Side-chain variation in a minibinder against a DUF7480 domain-containing protein

The surface that the binder covers on this DUF7480 domain-containing protein is built mainly from strands and their neighbouring loops, and it mixes hydrophobic side chains with polar and charged ones. The binder, a helical miniprotein of 92 residues, rests its first two helices against this surface.

Target sequence: MKNKILLGVVFLLTGCPGPGDRMVGRVSTTAFLKDNRVCVVSPLEPQESITAIQINSDKSDSFHRVFDDKPVYVPKGECLPVFGFKFTTGERYYFAYEVQSAKSVSHLVTADFSYPKE

Starting binder sequence: NIYYRFFMMRAEALEKQLRRLENEPLSLEEAQRTLGDAQRFLTRAYNMMMNLLQEYGDDPEYADDAEELKRLFPYYEARFRAARARVEEMAQ

Computed backbone of the complex, before any changes:
Amino acid sequence: MKNKILLGVVFLLTGCPGPGDRMVGRVSTTAFLKDNRVCVVSPLEPQESITAIQINSDKSDSFHRVFDDKPVYVPKGECLPVFGFKFTTGERYYFAYEVQSAKSVSHLVTADFSYPKE
Amino acid sequence: NIYYRFFMMRAEALEKQLRRLENEPLSLEEAQRTLGDAQRFLTRAYNMMMNLLQEYGDDPEYADDAEELKRLFPYYEARFRAARARVEEMAQ
Repeated sequence: MKNKILLGVVFLLTGCPGPGDRMVGRVSTTAFLKDNRVCVVSPLEPQESITAIQINSDKSDSFHRVFDDKPVYVPKGECLPVFGFKFTTGERYYFAYEVQSAKSVSHLVTADFSYPKE
Repeated sequence: NIYYRFFMMRAEALEKQLRRLENEPLSLEEAQRTLGDAQRFLTRAYNMMMNLLQEYGDDPEYADDAEELKRLFPYYEARFRAARARVEEMAQ
């Protein structure tokens, strides 16, 4: 049936992963405590958005989320979301955000943060 | 490894979508949305595997991670193709 094969065409049109998917590297940023909230400073350019996050602790806690259907843009210098993650005083945390771009392959934004004991 | 962790996050999300396609009585609209999500997760997982291979492919410390991803990706790709074929049959 002529119109019933559109789904198969969608896969071909969106493409399989291919040679254009190169690593562009990692961008380090800073994280600090602002008004009792952890702020990971956005280094994003206007065409970039985050699609996933990892927060890992040395000791116990980890958090991860993918949000491909709702990519998030945060202007450079503002705080990237931590999605309500509960930090523990005295622990060290590692952040990684997957960044997509309309103009280039994806890359990562990373930061680490030691939550003050007091 | 950071790319390995992102791959595994995408693989976990992909597993959930594939299980829905394989095991749940979805409507055509639901199946098409779920398949689209699965395709996106598979593509993003591939990107992380390629990043790991490009940056760490010659590093023996990460050789086990690289081999695991090279095994896991084709496994998920095959499951995705099977699910896509079933949804295409539903659309007929």

At the start, the binder's helix 1 lies across target strand residues including Gln54, Ala96, Glu98 and Leu108, while helix 2 reaches from target Asp68 to Met23 and Arg26. All structures and binding effects described here are computed predictions, not experimental findings. Each mutant is made from the running best, initially the starting design.

1. F6W+E12M+F80M alters binder Phe6, which lies against target Ala52 to Gln54, Ala96 to Glu98 and Leu108; binder Glu12, which grazes target His64; and binder Phe80, which has no stable contact. Compared with the running best, the combination produces looser predicted binding. No reliable pose emerges. Tryptophan may be too large for the site, but its effect is not isolated.

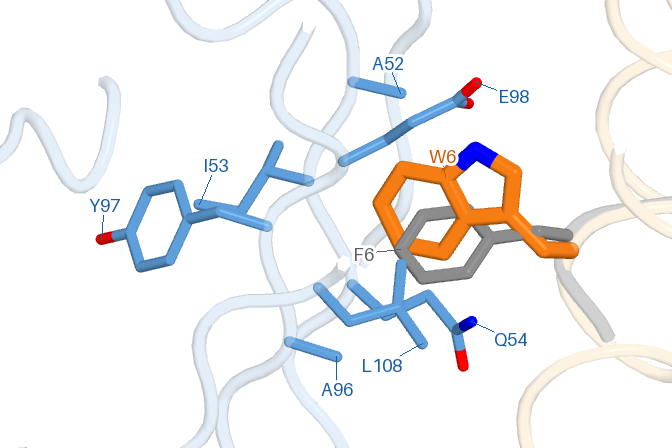
F6W on the earlier pose near target Ala52, Gln54, Ala96, Glu98 and Leu108, with the old side chain gray, the new one orange and target residues blue. Dashes in these pictures mark polar contacts in a single prediction; the text goes by what most predictions agree on, which may be fewer bonds.

2. R10N replaces a helix 1 arginine that hydrogen-bonds to target Thr51, touches Val66 and forms salt bridges with Asp68 and Glu98. According to the prediction, this mutant binds better than the running best, and R10N is carried forward. Binder Asn10 hydrogen-bonds to target Glu98. In the shifted pose, binder Arg44 leaves target Asp68 for Glu98, and binder Asn47 gains target Val105 and Ser106. The shorter side chain may let helix 2 settle more favorably.

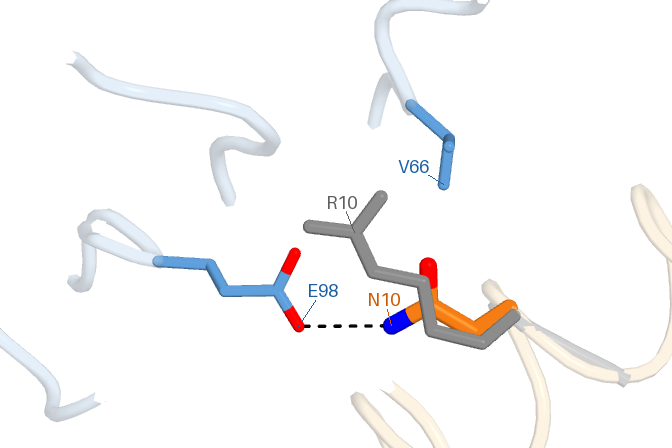
R10N near target Val66 and Glu98, with the old binder laid onto the new pose.

3. R81L changes a helix 3 arginine that only brushes target Gly8. With this mutation, the binder's predicted hold on the target loosens greatly. The complex cannot be modelled with confidence, and so slight a contact does not explain the loss.

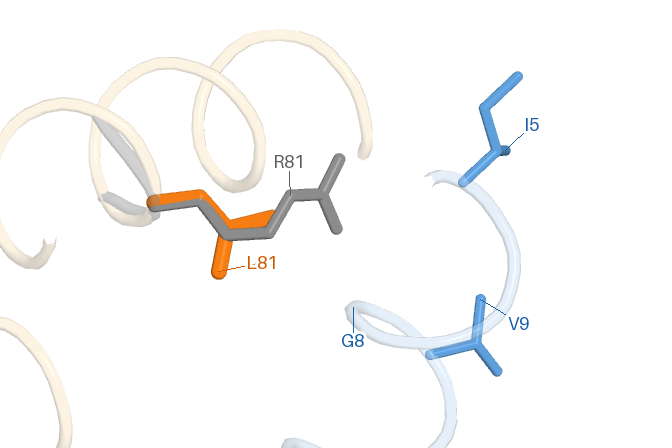
R81L on the earlier pose, near target Ile5, Gly8 and Val9.

4. N47T replaces a helix 2 asparagine that rests on target Val105 and Ser106 and hydrogen-bonds to the latter. The computed result is that the mutant binds far worse. Its placement is uncertain, but threonine, shorter and branched near the backbone, may be unable to reach this loop.

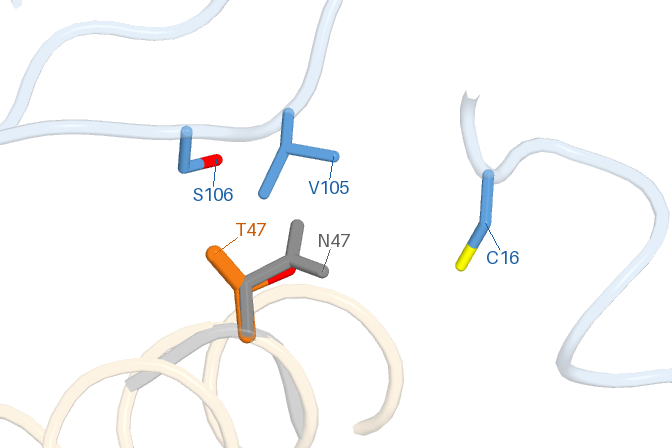
N47T on the earlier pose, near target Cys16, Val105 and Ser106.

5. E55G removes a helix 2 glutamate that forms a salt bridge with target Arg26. Once it is made, the binder is expected to grip more loosely than the running best does. The glycine makes no lasting contact, binder Tyr56 loses its hydrogen bond to target Arg26, and binder Asn47 leaves target Val105. The missing charge pair and a more flexible helix are plausible causes.

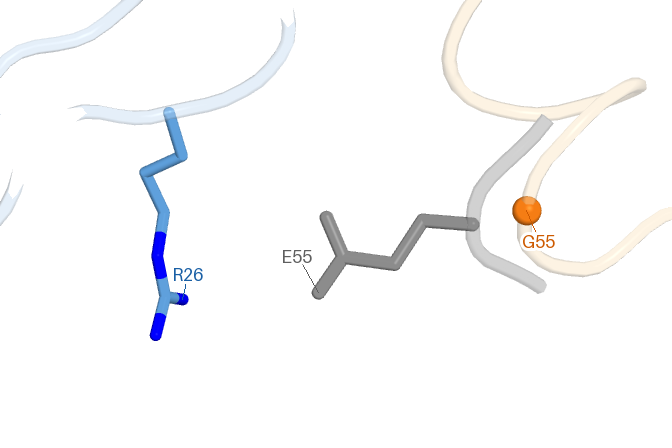
E55G beside target Arg26.

6. Y3R+E77M+R81L alters binder Tyr3, which touches target Gly25 and Leu108 and hydrogen-bonds to the Gly25 backbone, and two helix 3 residues that between them skim target Gly8, Val9 and Leu12. Relative to the running best, these mutations produce much looser predicted binding. No dependable pose results. Loss of the aromatic ring may contribute, although R81L alone is already unfavorable in this background.

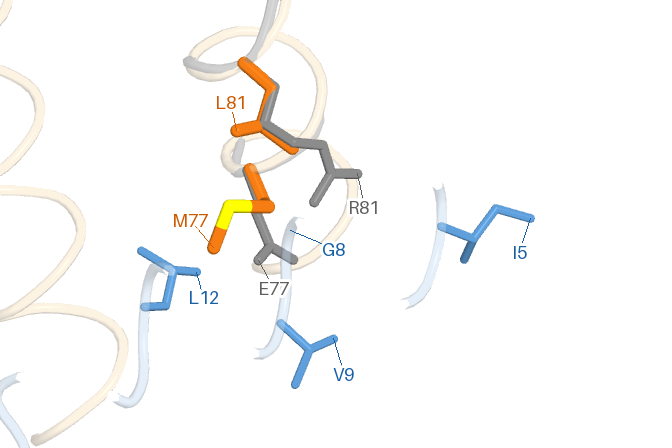
E77M+R81L on the earlier pose, near target Ile5, Gly8, Val9 and Leu12.

7. Y3R+Y46L+R81Y replaces the same binder Tyr3, along with binder Tyr46, which lies against target Leu13, and binder Arg81, beside target Gly8. The prediction has this mutant binding far worse than the running best. Its position on the target is unresolved. Removing both contacting tyrosines may cost packing, but the mutations cannot be judged separately.

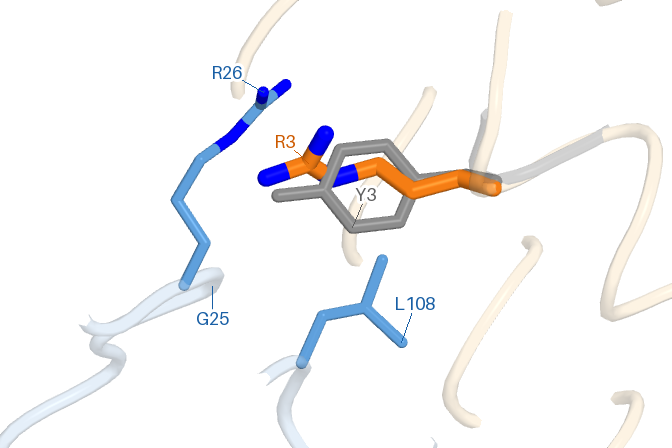
Y3R on the earlier pose, near target Gly25, Arg26 and Leu108.

8. I2M exchanges a helix 1 isoleucine seated on target Ala96 and Leu108. With methionine there, the modelled hold loosens sharply, and no convincing pose remains. Both residues are hydrophobic, which suggests that this patch prefers the compact, branched shape of isoleucine to a longer, flexible chain.

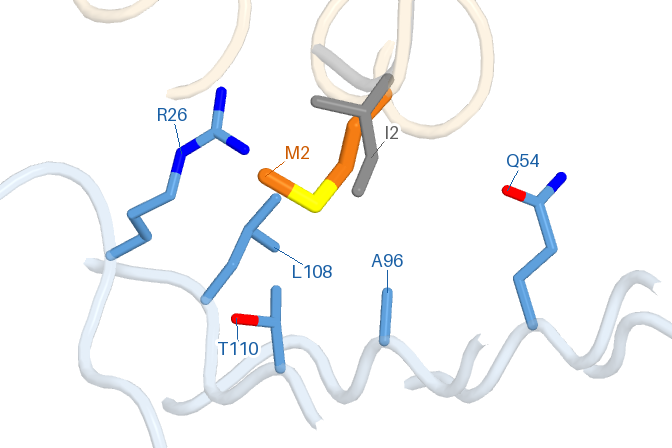
I2M on the earlier pose, near target Gln54, Ala96, Leu108 and Thr110.

9. D37S replaces a helix 2 aspartate that has no persistent target contact. Here the prediction is that the mutant binds far better, and D37S joins R10N in the running best. Binder Ser37 hydrogen-bonds to target Asp68. As the pose shifts, binder Arg40 pairs with target Asp68, while binder Arg44 trades its hydrogen bond to target Gln100 for one to the Thr51 backbone and a salt bridge with Glu98. Serine probably relieves repulsion between the two aspartates, letting the helix approach the acidic loop.

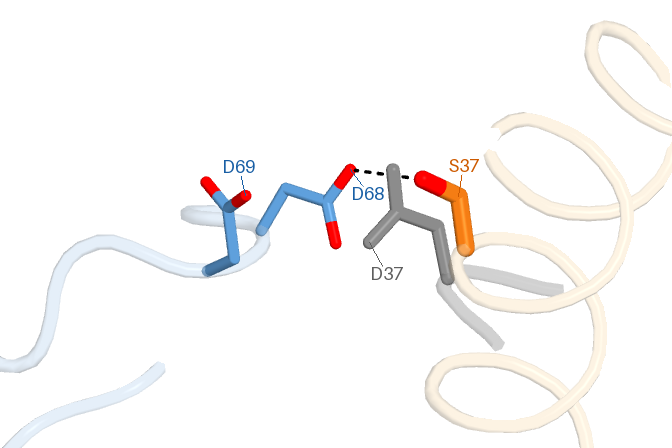
D37S beside target Asp68 and Asp69.

10. R5D+S37R+T43R alters binder Arg5 and Ser37, hydrogen-bonded to target Gln54 and Asp68 respectively, and binder Thr43, which has no regular partner. So changed, the binder is predicted to grip about as tightly as the running best, which is retained. Binder Asp5 keeps the bond to target Gln54. Binder Arg37 touches target Asp68 and, like binder Arg40, pairs with target Asp69, but binder Tyr3 loses target Gly25. These gains and losses may cancel.

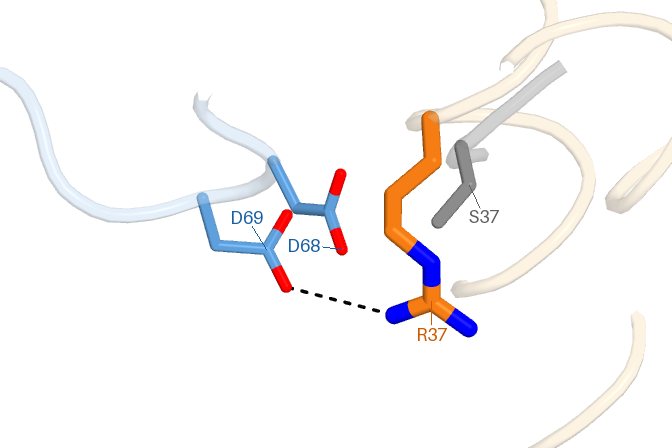
S37R beside target Asp68 and Asp69.

11. R81L is now made in the R10N+D37S background, where binder Arg81 has no stable target contact. Compared with the running best, it produces far looser computed binding. The pose is indeterminate, and the interface contacts offer no explanation.

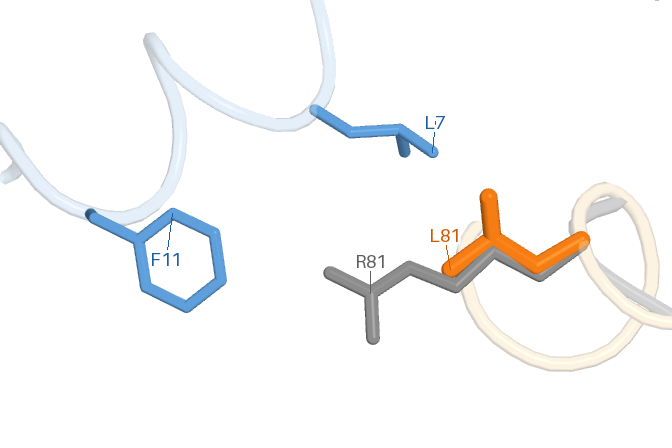
R81L on the earlier pose, near target Leu7 and Phe11.

12. N51Q lengthens a helix 2 asparagine that hydrogen-bonds to the backbone of target Ser106. According to the prediction, the mutant binds much worse than the running best. It cannot be placed reliably. Because the amide is preserved, the likely difficulty is geometric: an extra methylene could carry it past its backbone partner.

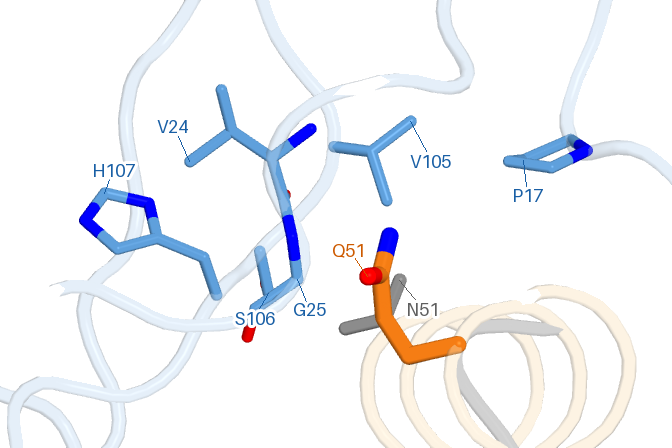
N51Q on the earlier pose, near target Val24, Gly25, Val105, Ser106 and His107.

13. N10S shortens the helix 1 asparagine that hydrogen-bonds to target Glu98. With serine in its place, the predicted hold loosens greatly. No trustworthy pose is obtained. Taken with R10N, this suggests a preferred length, with arginine too long and serine too short to bond comfortably.

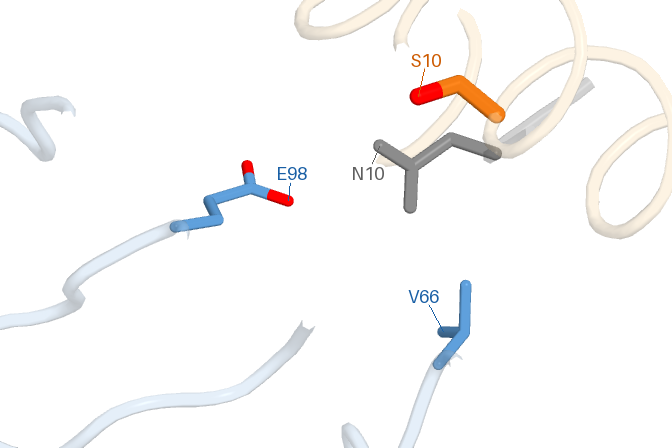
N10S beside target Val66 and Glu98.

14. F6I+M48L+E88Q changes binder Phe6, spread across the target strands; binder Met48, which rests on target Ser106 and Leu108; and binder Glu88, which lacks a steady partner. The modelled outcome is far worse binding. Binder Ile6 retains only target Glu98 and Leu108, which binder Leu48 merely grazes. The pose shifts, and binder Arg44 loses its salt bridge with target Glu98, though it gains a bond to the Asp68 backbone. Thinner hydrophobic packing is a likely cause, with no single mutation isolated.

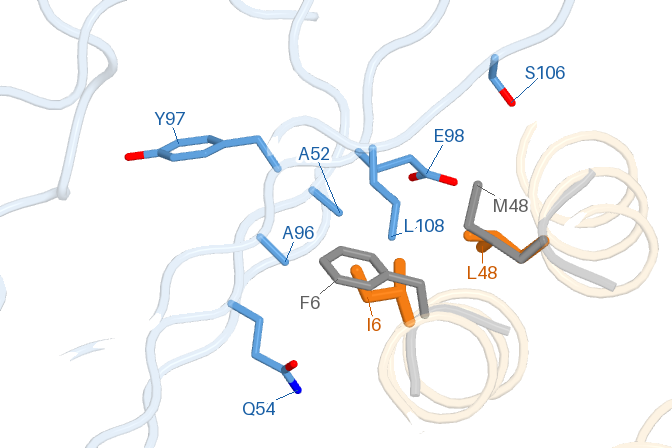
F6I+M48L among target Ala52, Gln54, Ala96, Glu98, Ser106 and Leu108.

15. Y3W+R44L+E77I replaces binder Tyr3, on target Gly25 and Leu108; binder Arg44, which bonds to the backbone of target Thr51 and Phe67 and pairs with Glu98; and binder Glu77, now without a stable contact. The resulting binder is expected to grip far more loosely than the running best. In a different pose, binder Trp3, Leu44 and Ile77 touch target Arg26, Glu98 and Val10, respectively. These contacts apparently fail to compensate for the original arrangement, including the arginine's polar network.

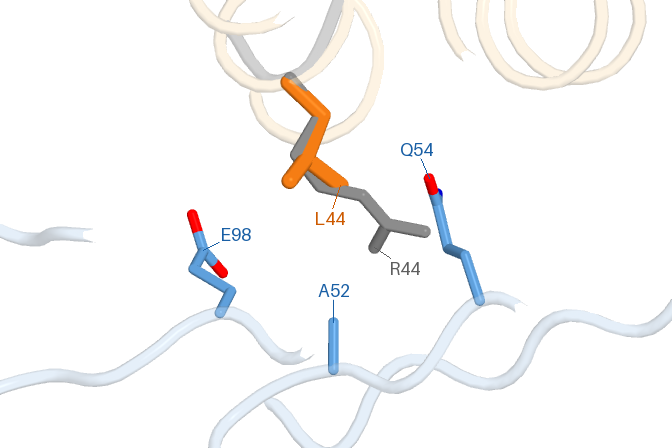
R44L near target Ala52, Gln54 and Glu98, with the old binder laid onto the new pose.

16. F6L+R44W+Y46V alters binder Phe6 on the target strands, binder Arg44 at target Thr51, Phe67 and Glu98, and binder Tyr46, which now has no consistent contact. Together they produce predicted binding roughly equivalent to that of the running best, which stays in place. The pose is different: binder Trp44 covers target Ala52 to Gln54, His64 and Leu108, binder Leu6 moves to target Asn56 and Tyr94, and binder Val46 meets target Met23. Tryptophan takes over much of the phenylalanine's site, suggesting that this patch can accept an aromatic ring from either helix.

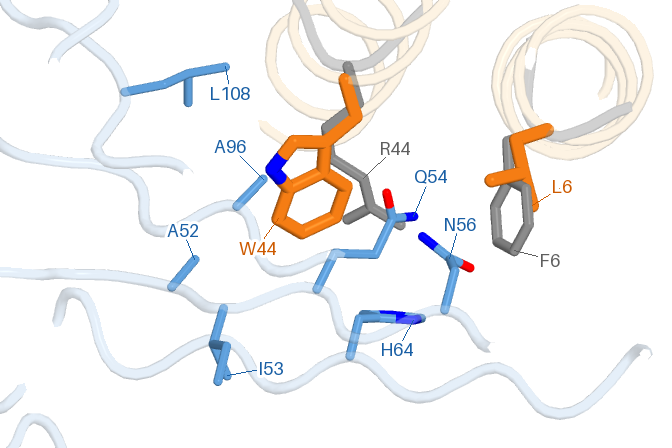
F6L+R44W near target Ala52, Gln54, Asn56, His64 and Leu108, with the old binder laid onto the new pose.

17. Q39G+M49F+Q54R changes binder Gln39, which touches target Lys4; binder Met49, with no lasting contact; and binder Gln54, hydrogen-bonded to the backbone of target Arg22. By the prediction, this mutant binds far worse than the running best. No pose is well defined. Glycine may destabilize helix 2, or the larger side chains may fit poorly, but these possibilities cannot be separated.

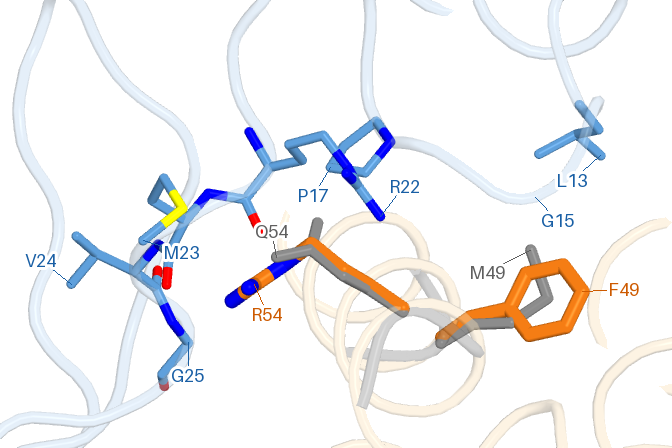
M49F+Q54R on the earlier pose, near target Leu13, Pro17, Arg22 and Met23.

18. R5D+Q39E+R81L alters binder Arg5, hydrogen-bonded to target Gln54; binder Gln39, against target Lys4; and binder Arg81, which has no stable partner. With these mutations, the predicted hold tightens, and all three are carried forward. Binder Asp5 keeps the bond to target Gln54, while binder Glu39 and Leu81 make no steady contact. In the shifted pose, binder Asn51 gains target Met23 and binder Tyr3 loses target Gly25. These contacts do not clearly explain the gain, and the effect of R81L appears to depend on the accompanying mutations.

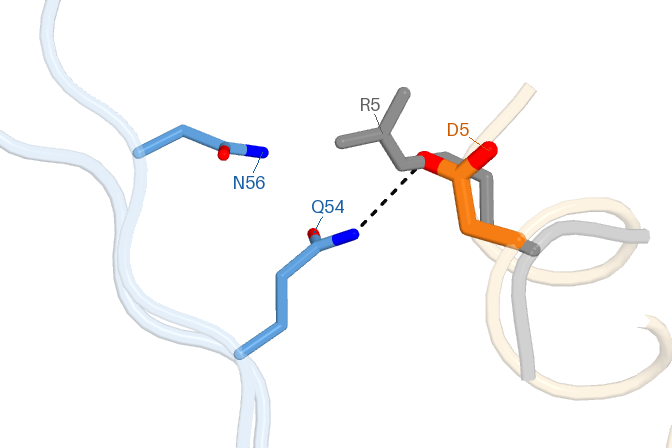
R5D beside target Gln54 and Asn56.

The best design overall is mutant 18, which carries R5D+R10N+D37S+Q39E+R81L. It is predicted to bind far better than the starting design, and its interface is modelled with confidence.

Final binder sequence: NIYYDFFMMNAEALEKQLRRLENEPLSLEEAQRTLGSAERFLTRAYNMMMNLLQEYGDDPEYADDAEELKRLFPYYEARFLAARARVEEMAQ

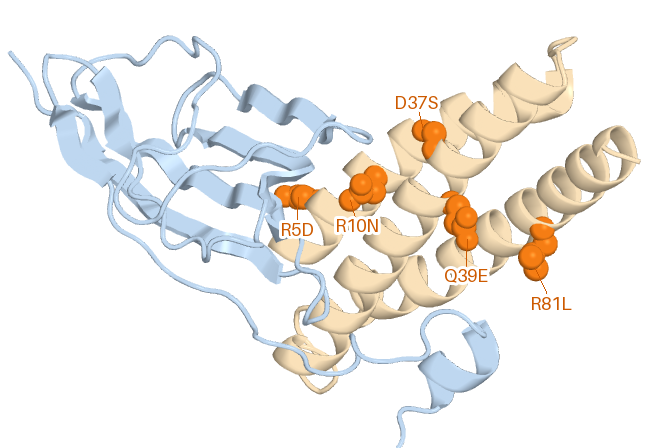
The final complex, with the target pale blue, the binder pale orange and the side chains that differ from the start as orange spheres.

The predictions favor a binder that covers the target strands with closely fitting hydrophobic groups. Binder position 2 prefers isoleucine to methionine against target Ala96 and Leu108, binder Phe6 spans the central patch, and binder Tyr3 and Met48 add packing around target Leu108. The evidence for the last three comes only from combined mutations, and one alternative pose supplies the central aromatic ring from binder position 44.

Around this core, the predictions favor polar side chains of particular length and charge. These are asparagine at binder position 10 for target Glu98, asparagines at binder positions 47 and 51 for target Ser106, and glutamate at binder position 55 for target Arg26. In the final pose, binder Arg40 and Arg44 complement target Asp68 and Glu98. The largest predicted gain comes from serine at binder position 37, facing target Asp68, where arginine is also tolerated in one combination.

The changes to avoid, on the same computed evidence, are an acidic residue opposite target Asp68 and Asp69, resizing the three interface asparagines, glycine at binder position 55, and leaving the central patch without aromatic cover. Even conservative substitutions and those without steady target contacts can carry large predicted costs, so each needs assessment in its own sequence background.